Scientist: The target is serine acetyltransferase from Bacillaceae: MYNKNSKVSKLLYYFLFFLLYIPYKHITGVEIHPEAKIGEGLFIPHCTSIIISKSAVIGNEATIHQCTTIGLNYKTNKAPILGDNVFIGTNSSIVGGINIGDNVKVLPNSTVTKDFSKDLIIGGVPAKIIKENNILKDL

The starting binder is a nanobody, numbered sequentially along its chain: QVQLVESGGGLVQPRGSLRLSCAASGFTSPIIMMSWYRQAPGKEREMVSTILSKSGSTNYSDSVKGRFTISRDNAKNTVYLHMNSLKPEDTAVYYCNAEDYYEDPWGQGTQVTVSS

Modelled complex:
């Protein structure tokens, strides 16, 4: 759009830039590789600082919080495979050619570098089993 | 002291059956998950099957689905692996693992050999 640079037009441009650019810049903090395979129903409560590498697989109904990485192992060129209904807590990293089962909840501030079966709550650095995930019953 | 006592390994013909058992004792908190792993010569240890203590939810590797069944006796803290339709590829040392909140010890392993 080519507009004349009048004083009013410049002021309006800068006003709209800050109203639009700041939310857009916040949104662009999410980097999901086009080759990642993600199922239906992905929920991202806070769209910032999320990185999902190529070849990652994520099932249906995943919840991914901010400041998370689902990362490739560059030595093996393998990325994580996550099942359905996975919950990734804030500030967590899931890295390497690992398999995470359905209904796994990753607690905040966790580093996941090994396989975990379905229906678990996991957490820590490195992540370990905390308890069974019976979220539908334990709510 | 925490102990896992495995039994039931041996030599078996192809398409035969075996039942492995693993009794856990000495855990100070409830066991969350019991598992069977195996390690063939020259290969890394791989998951075979898992079972959760509270829900009873089971998981199997693709290589054993439909042939192996995991079950448990929570009163005895004992897990079983019922192996049917055995193949020479199933030859390995089978290890029991049990996990609670604090630790995840391994058994000593039991050899399963399927003659070719």
């Amino acid at each position: 759009m080519y507009n004349k640079n009048s004083k009013v037009s410049k002021l309006l441009y800068y006003f709209l830039f800050f109203l639009l650019y700041i939310p857009y810049k916040h949104i662009t903090g999410v980097e999901i590789h086009p080759e990642a395979k993600i199922g239906e129903g992905l929920f991202i409560p806070h769209c910032t600082s999320i990185i999902i590498s190529k070849s990652a697989v994520i099932g249906n109904e995943a919840t991914i919080h901010q400041c998370t990485t689902i990362g490739l192992n560059y030595k093996t060129n393998k990325a994580p495979i996550l099942g359905d209904n996975v919950f990734i807590g804030t500030n967590s990293s899931i890295v390497g050619g690992i398999n995470i089962g359905d209904n796994v909840k990753v607690l905040p501030n966790s580093t996941v570098t090994k396989d975990f079966s379905k229906d678990l709550i996991i957490g820590g650095v490195p992540a370990k089993i905390i308890k069974e995930n019976n979220i539908l019953k334990d709510l | 002291q925490v102990q896992l006592v495995e039994s039931g390994g041996g030599l078996v013909q192809p398409r035969g059956s075996l039942r492995l058992s693993c009794a856990a004792s000495g855990f100070t908190s409830p066991i969350i998950m019991m598992s069977w792993y195996r390690q063939a010569p020259g290969k890394e240890r791989e998951m075979v099957s898992t079972i959760l203590s509270k829900s009873g939810s089971t998981n199997y590797s693709d290589s054993v689905k439909g042939r192996f069944t995991i079950s448990r006796d929570n009163a005895k803290n004992t897990v079983y692996l019922h192996m049917n339709s055995l193949k020479p590829e199933d030859t390995a040392v089978y290890y029991c693992n049990a996990e609670d909140y604090y630790e995840d010890p391994w058994g000593q392993g039991t050899q399963v050999t399927v003659s070719s």

Every structure and effect here is predicted, and none comes from measurement.

The first variant mutates the binder at L52I and D104S. Leu52 in CDR2 rests against target Asp119, Leu120 and Glu132, while Asp104 in CDR3 grazes target Lys114. What happens?

Colleague: Predicted affinity decreases sharply, so the start remains the running best. No reliable binding pose emerges, and this pair alone cannot show which mutation is responsible.

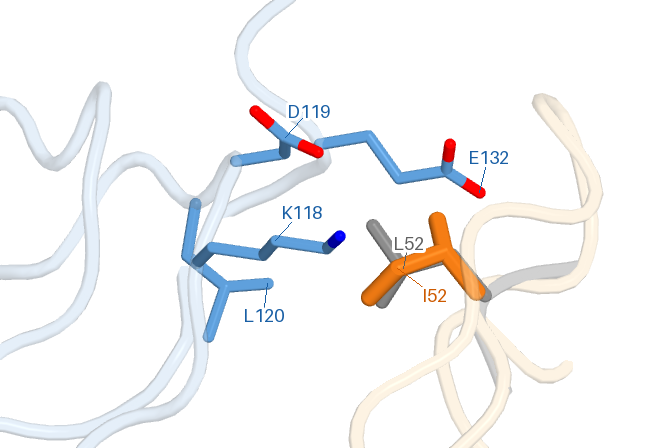
L52I overlaid on the earlier pose, with the old side chain gray, the new one orange, and target Lys118, Asp119, Leu120 and Glu132 blue. Throughout, dashed lines are the polar contacts of just the one model drawn; the text follows the consensus of the predictions, so the two can differ.

Scientist: What about S57H with T58I? Ser57 hydrogen-bonds to target Asp119, and Thr58 has a backbone hydrogen bond with target Lys118.

Colleague: They are predicted to weaken binding. The nanobody's placement becomes uncertain, perhaps because bulkier residues fit poorly against this target loop.

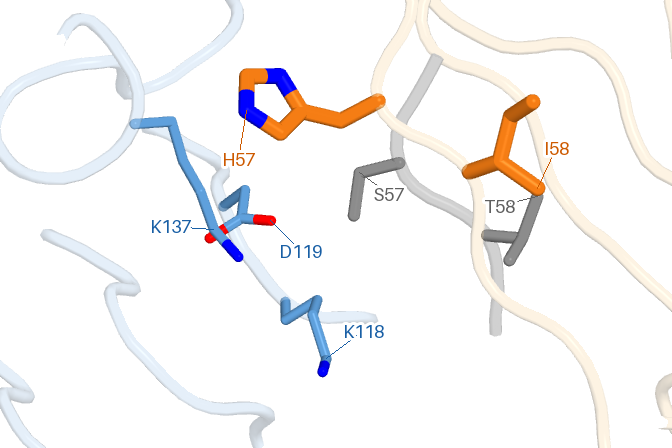
S57H and T58I beside target Lys118, Asp119 and Lys137.

Scientist: And M33Q with T50N? Met33 in CDR1 lies against target Ile129, and Thr50 hydrogen-bonds to target Ser117.

Colleague: Predicted affinity increases, and both enter the running best. Gln33 and Asn50 keep the same partners, so the contacts don't explain the gain.

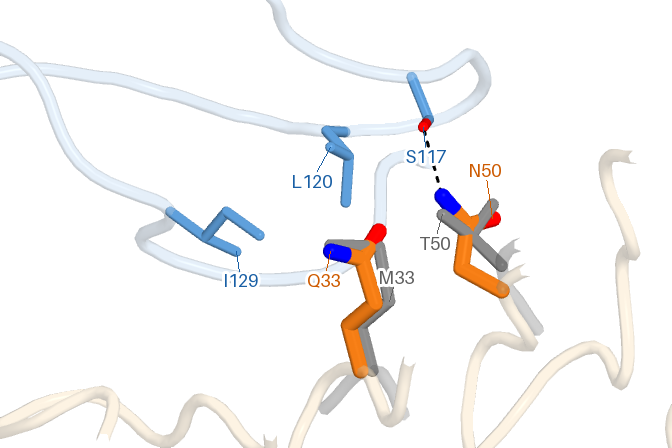
M33Q and T50N with target Ser117, Leu120 and Ile129.

Scientist: L52Y replaces the leucine lying against target Asp119, Leu120 and Glu132, and N59E replaces an asparagine touching target Lys118. How do they fare?

Colleague: They are predicted to destabilize the complex greatly, leaving no dependable pose. Glutamate could in principle suit a neighboring lysine, so crowding by the tyrosine ring is my guess.

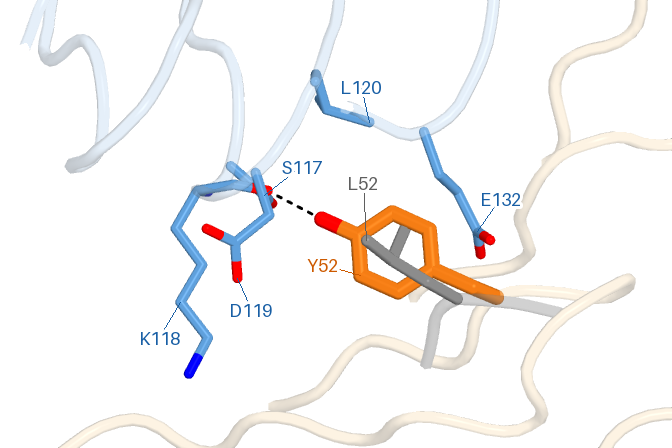
L52Y among target Ser117, Lys118, Asp119, Leu120 and Glu132.

Scientist: Next are S53V and Y101Q. Ser53 makes a backbone hydrogen bond with target Glu132. Tyr101 makes one with target Lys128 and leans on target Ile130.

Colleague: Predicted affinity is essentially unchanged, so neither is kept. Val53 retains the backbone bond, which needs no particular side chain. Gln101 only brushes target Ile129 and Ile130, suggesting that the tyrosine is replaceable.

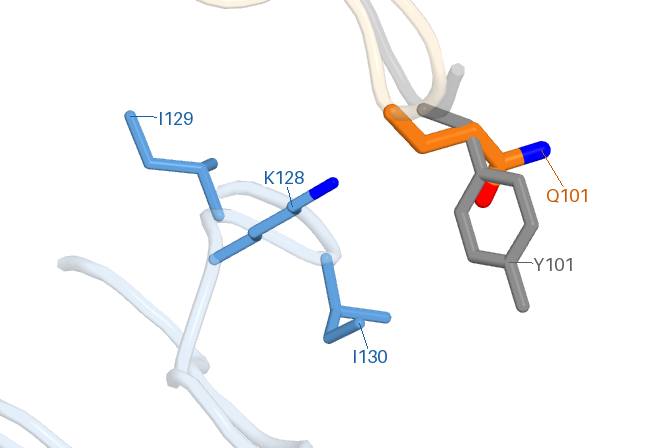
Y101Q beside target Lys128, Ile129 and Ile130.

Scientist: Suppose that tyrosine changes through Y101I, alongside K54E? Lys54 sits against target Glu132 and shares a backbone hydrogen bond with it.

Colleague: This variant is predicted to strengthen binding and becomes the running best. Glu54 keeps both contacts despite bringing like charges together, while Ile101 only skims target Lys128, Ile129 and Ile130. Nothing there accounts for the improvement, and neither mutation can be credited alone.

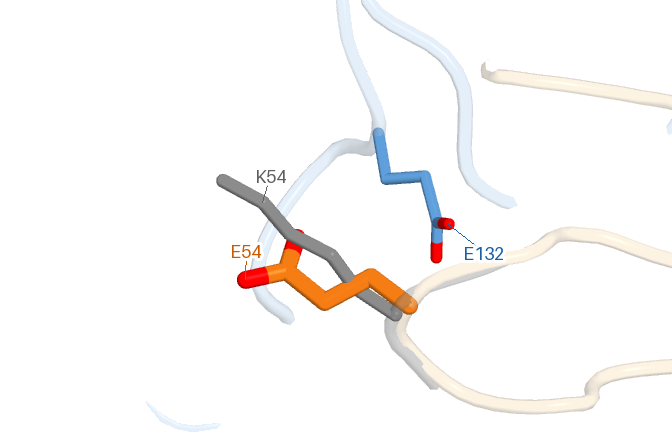
K54E beside target Glu132.

Scientist: What does L52I do by itself, where leucine meets target Asp119, Leu120 and Glu132?

Colleague: Predicted affinity decreases steeply, with no credible pose, so this mutation suffices without D104S. Isoleucine is as large and hydrophobic as leucine but branches closer to the backbone, which suggests that shape matters here.

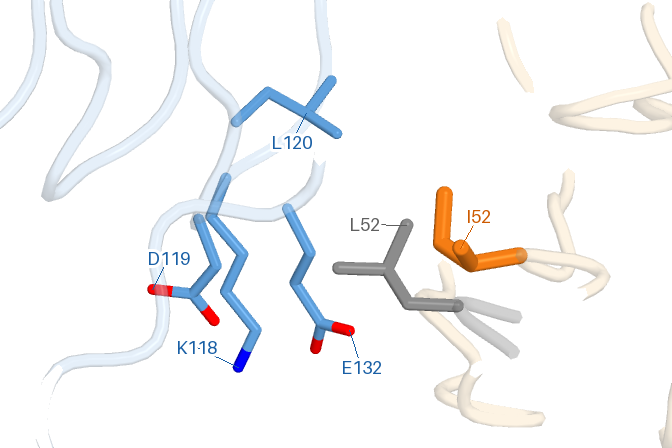
L52I with target Lys118, Asp119, Leu120 and Glu132.

Scientist: Take Q33I with E54N. Gln33 contacts target Ile129, and Glu54 lies against target Glu132, bonded through the backbone.

Colleague: The pair is predicted to weaken binding. Ile33 makes only slight contact with target Ser117 and Ile129, and binder Glu99 loses a hydrogen bond to the latter's backbone. Asn54 keeps its contacts without the like charge, so any relief from repulsion apparently fails to compensate.

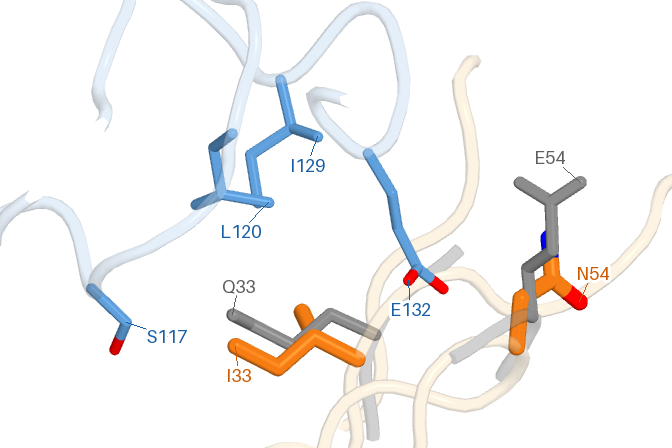
E54N and Q33I with target Ser117, Leu120, Ile129 and Glu132.

Scientist: And S55F? Ser55 hydrogen-bonds to target Glu132 through both backbone and side chain.

Colleague: It is predicted to destabilize the complex severely, and no pose can be trusted. Phenylalanine removes a hydroxyl suited to the carboxylate and adds a ring that probably lacks room.

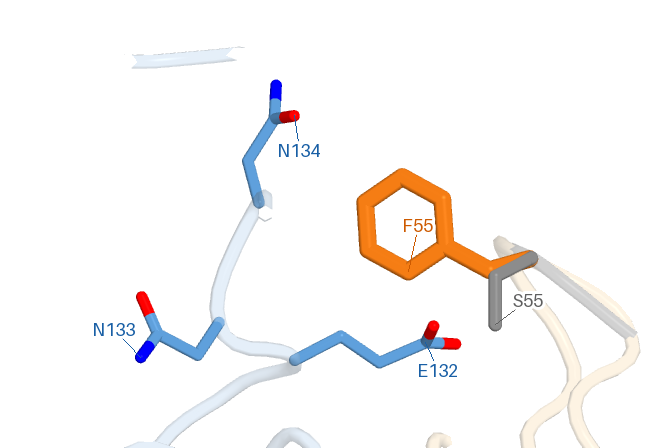
S55F overlaid on the earlier pose, with target Glu132, Asn133 and Asn134.

Scientist: What about E99A? Glu99 in CDR3 presses against target Ile129 and hydrogen-bonds to its backbone.

Colleague: Predicted affinity increases, so Ala99 joins the running best, though it hardly reaches target Ile129. Perhaps partly burying a charged glutamate costs more than its hydrogen bond returns.

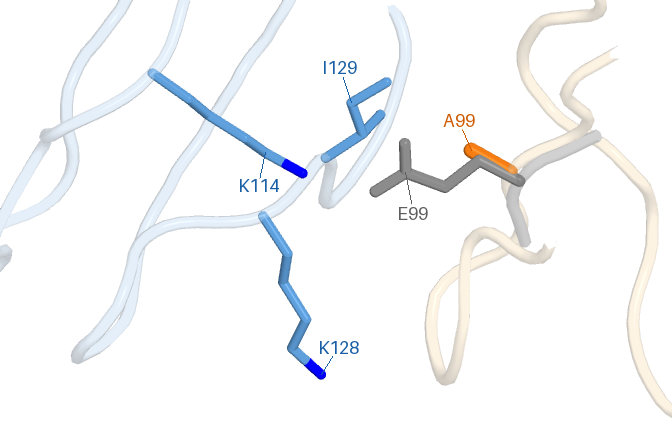
E99A near target Lys114, Lys128 and Ile129.

Scientist: Consider E54M with S57L. Besides contacting target Glu132, Glu54 now forms a salt bridge with target Lys137. Ser57 hydrogen-bonds to target Asp119.

Colleague: Together they are predicted to weaken binding. Met54 stays on target Glu132 but cannot form the bridge. Leu57 only grazes target Asp119, and binder Leu52 loses its packing there. Hydrophobic replacements seem poorly matched to this charged patch.

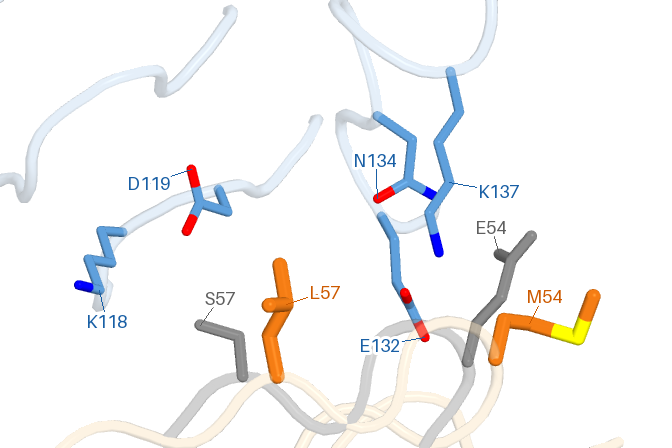
E54M and S57L with target Lys118, Asp119, Glu132, Asn134 and Lys137.

Scientist: How about I32F with L52D? Ile32 in CDR1 nestles against target Ile129 and Lys131, and Leu52 against target Asp119, Leu120 and Glu132.

Colleague: There is a large decrease in predicted affinity, with no convincing pose. Asp52 would put a negative charge between two acidic target residues, and Phe32 may be too bulky.

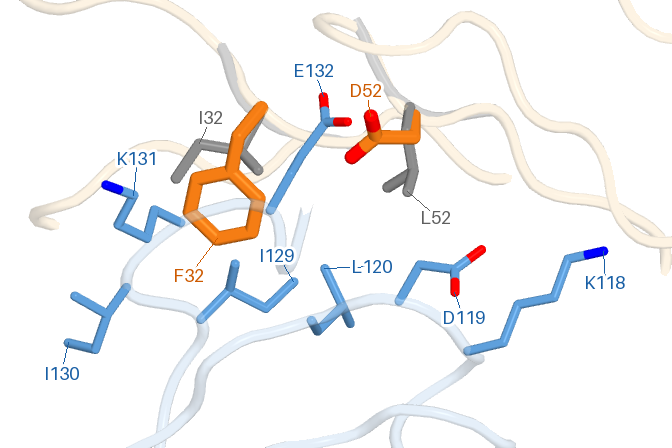
I32F and L52D overlaid on the earlier pose, with target Lys118 to Leu120 and Ile129 to Glu132.

Scientist: And I32T with Y102E? Ile32 contacts target Ile129 and Lys131, while Tyr102 scarcely meets target Lys128.

Colleague: These are predicted to weaken binding greatly. Thr32 keeps its partners, Glu102 gains a backbone hydrogen bond with target Lys128, and binder Ala99 settles against target Ile129, but binder Ser57 loses its bond to target Asp119. That hardly explains so large a drop, although threonine may offer too little hydrophobic surface.

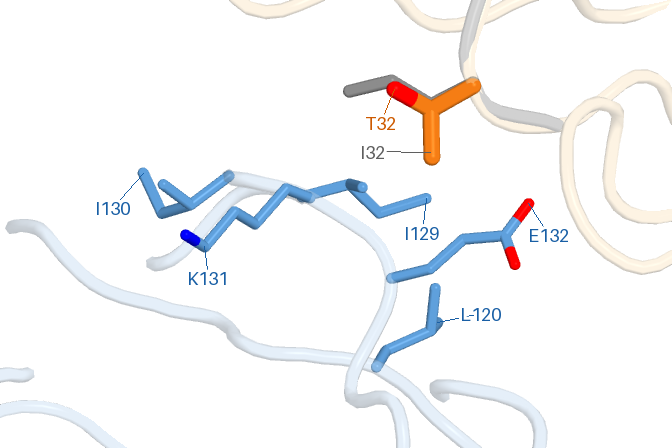
I32T with target Leu120 and Ile129 to Glu132.

Scientist: What of S57A with I101P? Ser57 bonds to target Asp119, and Ile101 now has a backbone hydrogen bond with target Lys128.

Colleague: Predicted affinity holds about steady, and the running best stays. Both bonds give way to glancing contacts, while binder Ile32 gains packing against target Ile130. Either the bonds contribute little or that packing offsets their loss.

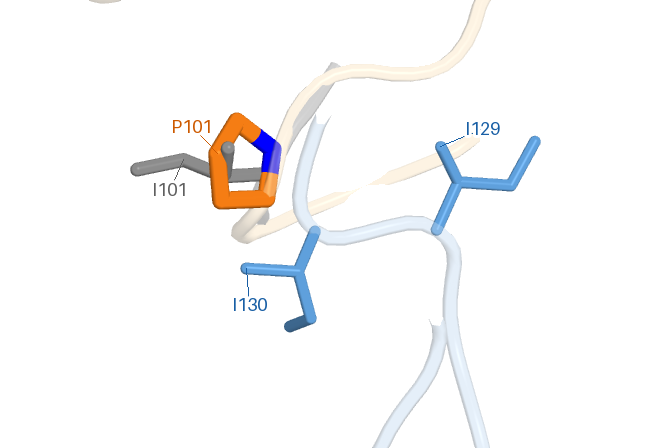
I101P beside target Ile129 and Ile130.

Scientist: Then I32Y with T58P? Ile32 rests on target Ile129 and Lys131, and Thr58 has its backbone bond with target Lys118.

Colleague: The combination is predicted to destabilize the complex badly, leaving its arrangement unresolved. Tyrosine may overfill the site, and proline could distort the CDR2 backbone.

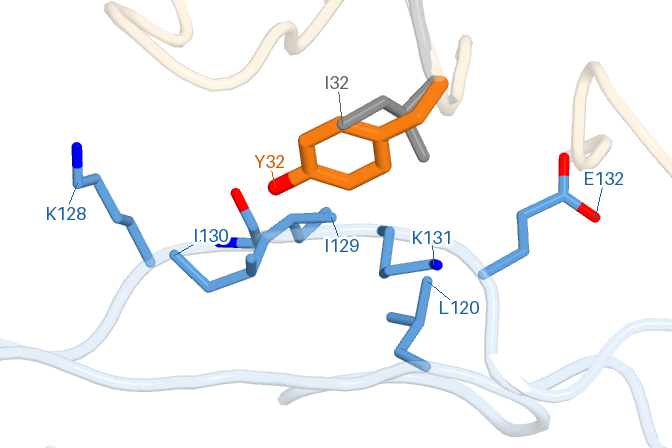
I32Y overlaid on the earlier pose, with target Leu120 and Lys128 to Glu132.

Scientist: What happens with N50G and S53G? Asn50 hydrogen-bonds to target Ser117, and Ser53 has its backbone bond with target Glu132.

Colleague: Predicted affinity decreases. Gly53 preserves its bond, but Gly50 has no lasting target contact, and binder Glu54 loses its packing against target Glu132. The glycines may also make CDR2 too flexible.

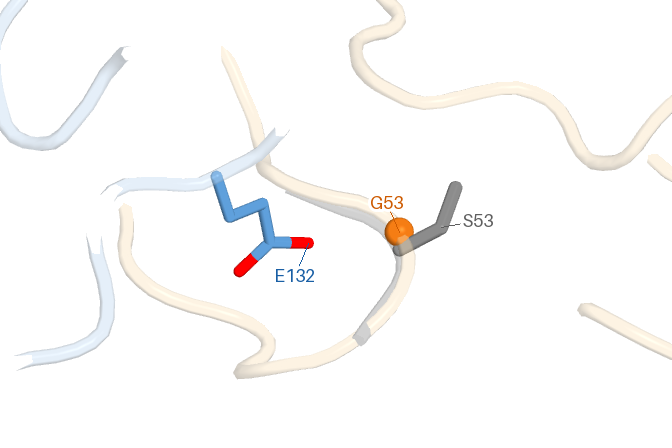
S53G beside target Glu132.

Scientist: And D100S with I101L? Asp100 lightly touches target Ile129, and Ile101 has the backbone bond with target Lys128.

Colleague: They are predicted to stabilize the complex, and both are kept. Ser100 remains a marginal contact, while Leu101 holds the bond and adds packing against target Ile130. That hydrophobic fit may help, though removing the aspartate's charge could too.

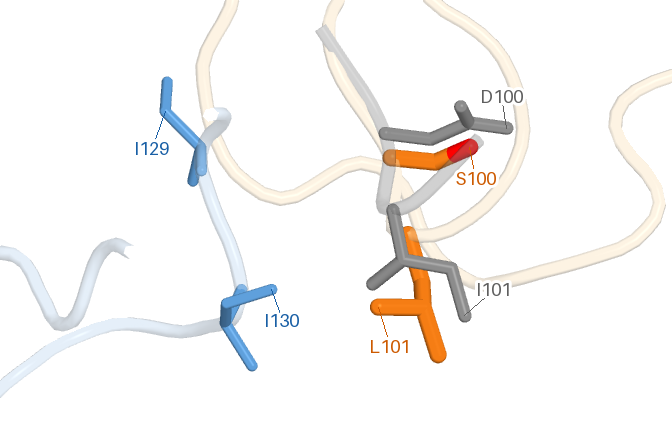
I101L and D100S beside target Ile129 and Ile130.

Scientist: Which design is best overall?

Colleague: That one, carrying M33Q, T50N, K54E, E99A, D100S and Y101L relative to the start: QVQLVESGGGLVQPRGSLRLSCAASGFTSPIIQMSWYRQAPGKEREMVSNILSESGSTNYSDSVKGRFTISRDNAKNTVYLHMNSLKPEDTAVYYCNAASLYEDPWGQGTQVTVSS

Its predicted affinity is far above the starting design's, with moderate confidence in the modelled interface.

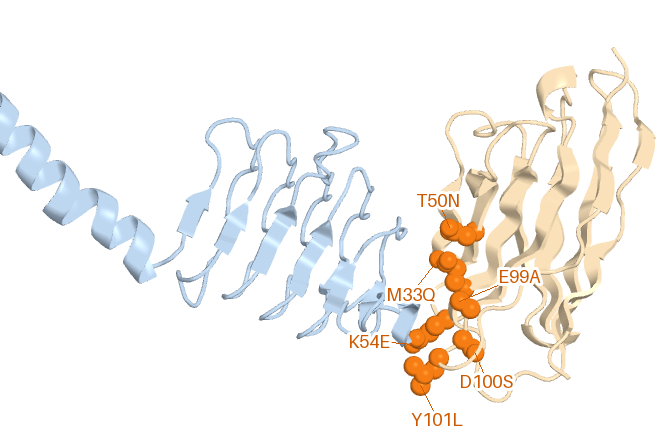
The final complex, with the target pale blue, the binder pale orange and the mutated side chains as orange spheres.

Scientist: So what does this target want from a binder?

Colleague: The predictions favor aliphatic side chains of particular shapes: binder Ile32 against target Ile129 and Lys131, and binder Leu52 against target Asp119 and Glu132. Position 101 is more tolerant, with leucine reaching target Ile130.

They also favor a polar CDR2. Binder residues 53 to 55 hold target Glu132 through backbone bonds and the Ser55 hydroxyl, with glutamate accepted at 54. Binder Asn50, Ser57 and Asn59 meet target Ser117, Asp119 and Lys118, respectively. Near target Ile129, the best design has glutamine at 33, and alanine is preferred to glutamate at 99.

The clearest things to avoid are isoleucine at 52 and phenylalanine at 55. Paired mutations also argue, less directly, against tyrosine or aspartate at 52, replacing Ile32 or Thr58, bulk at 57, and glycines at 50 and 53.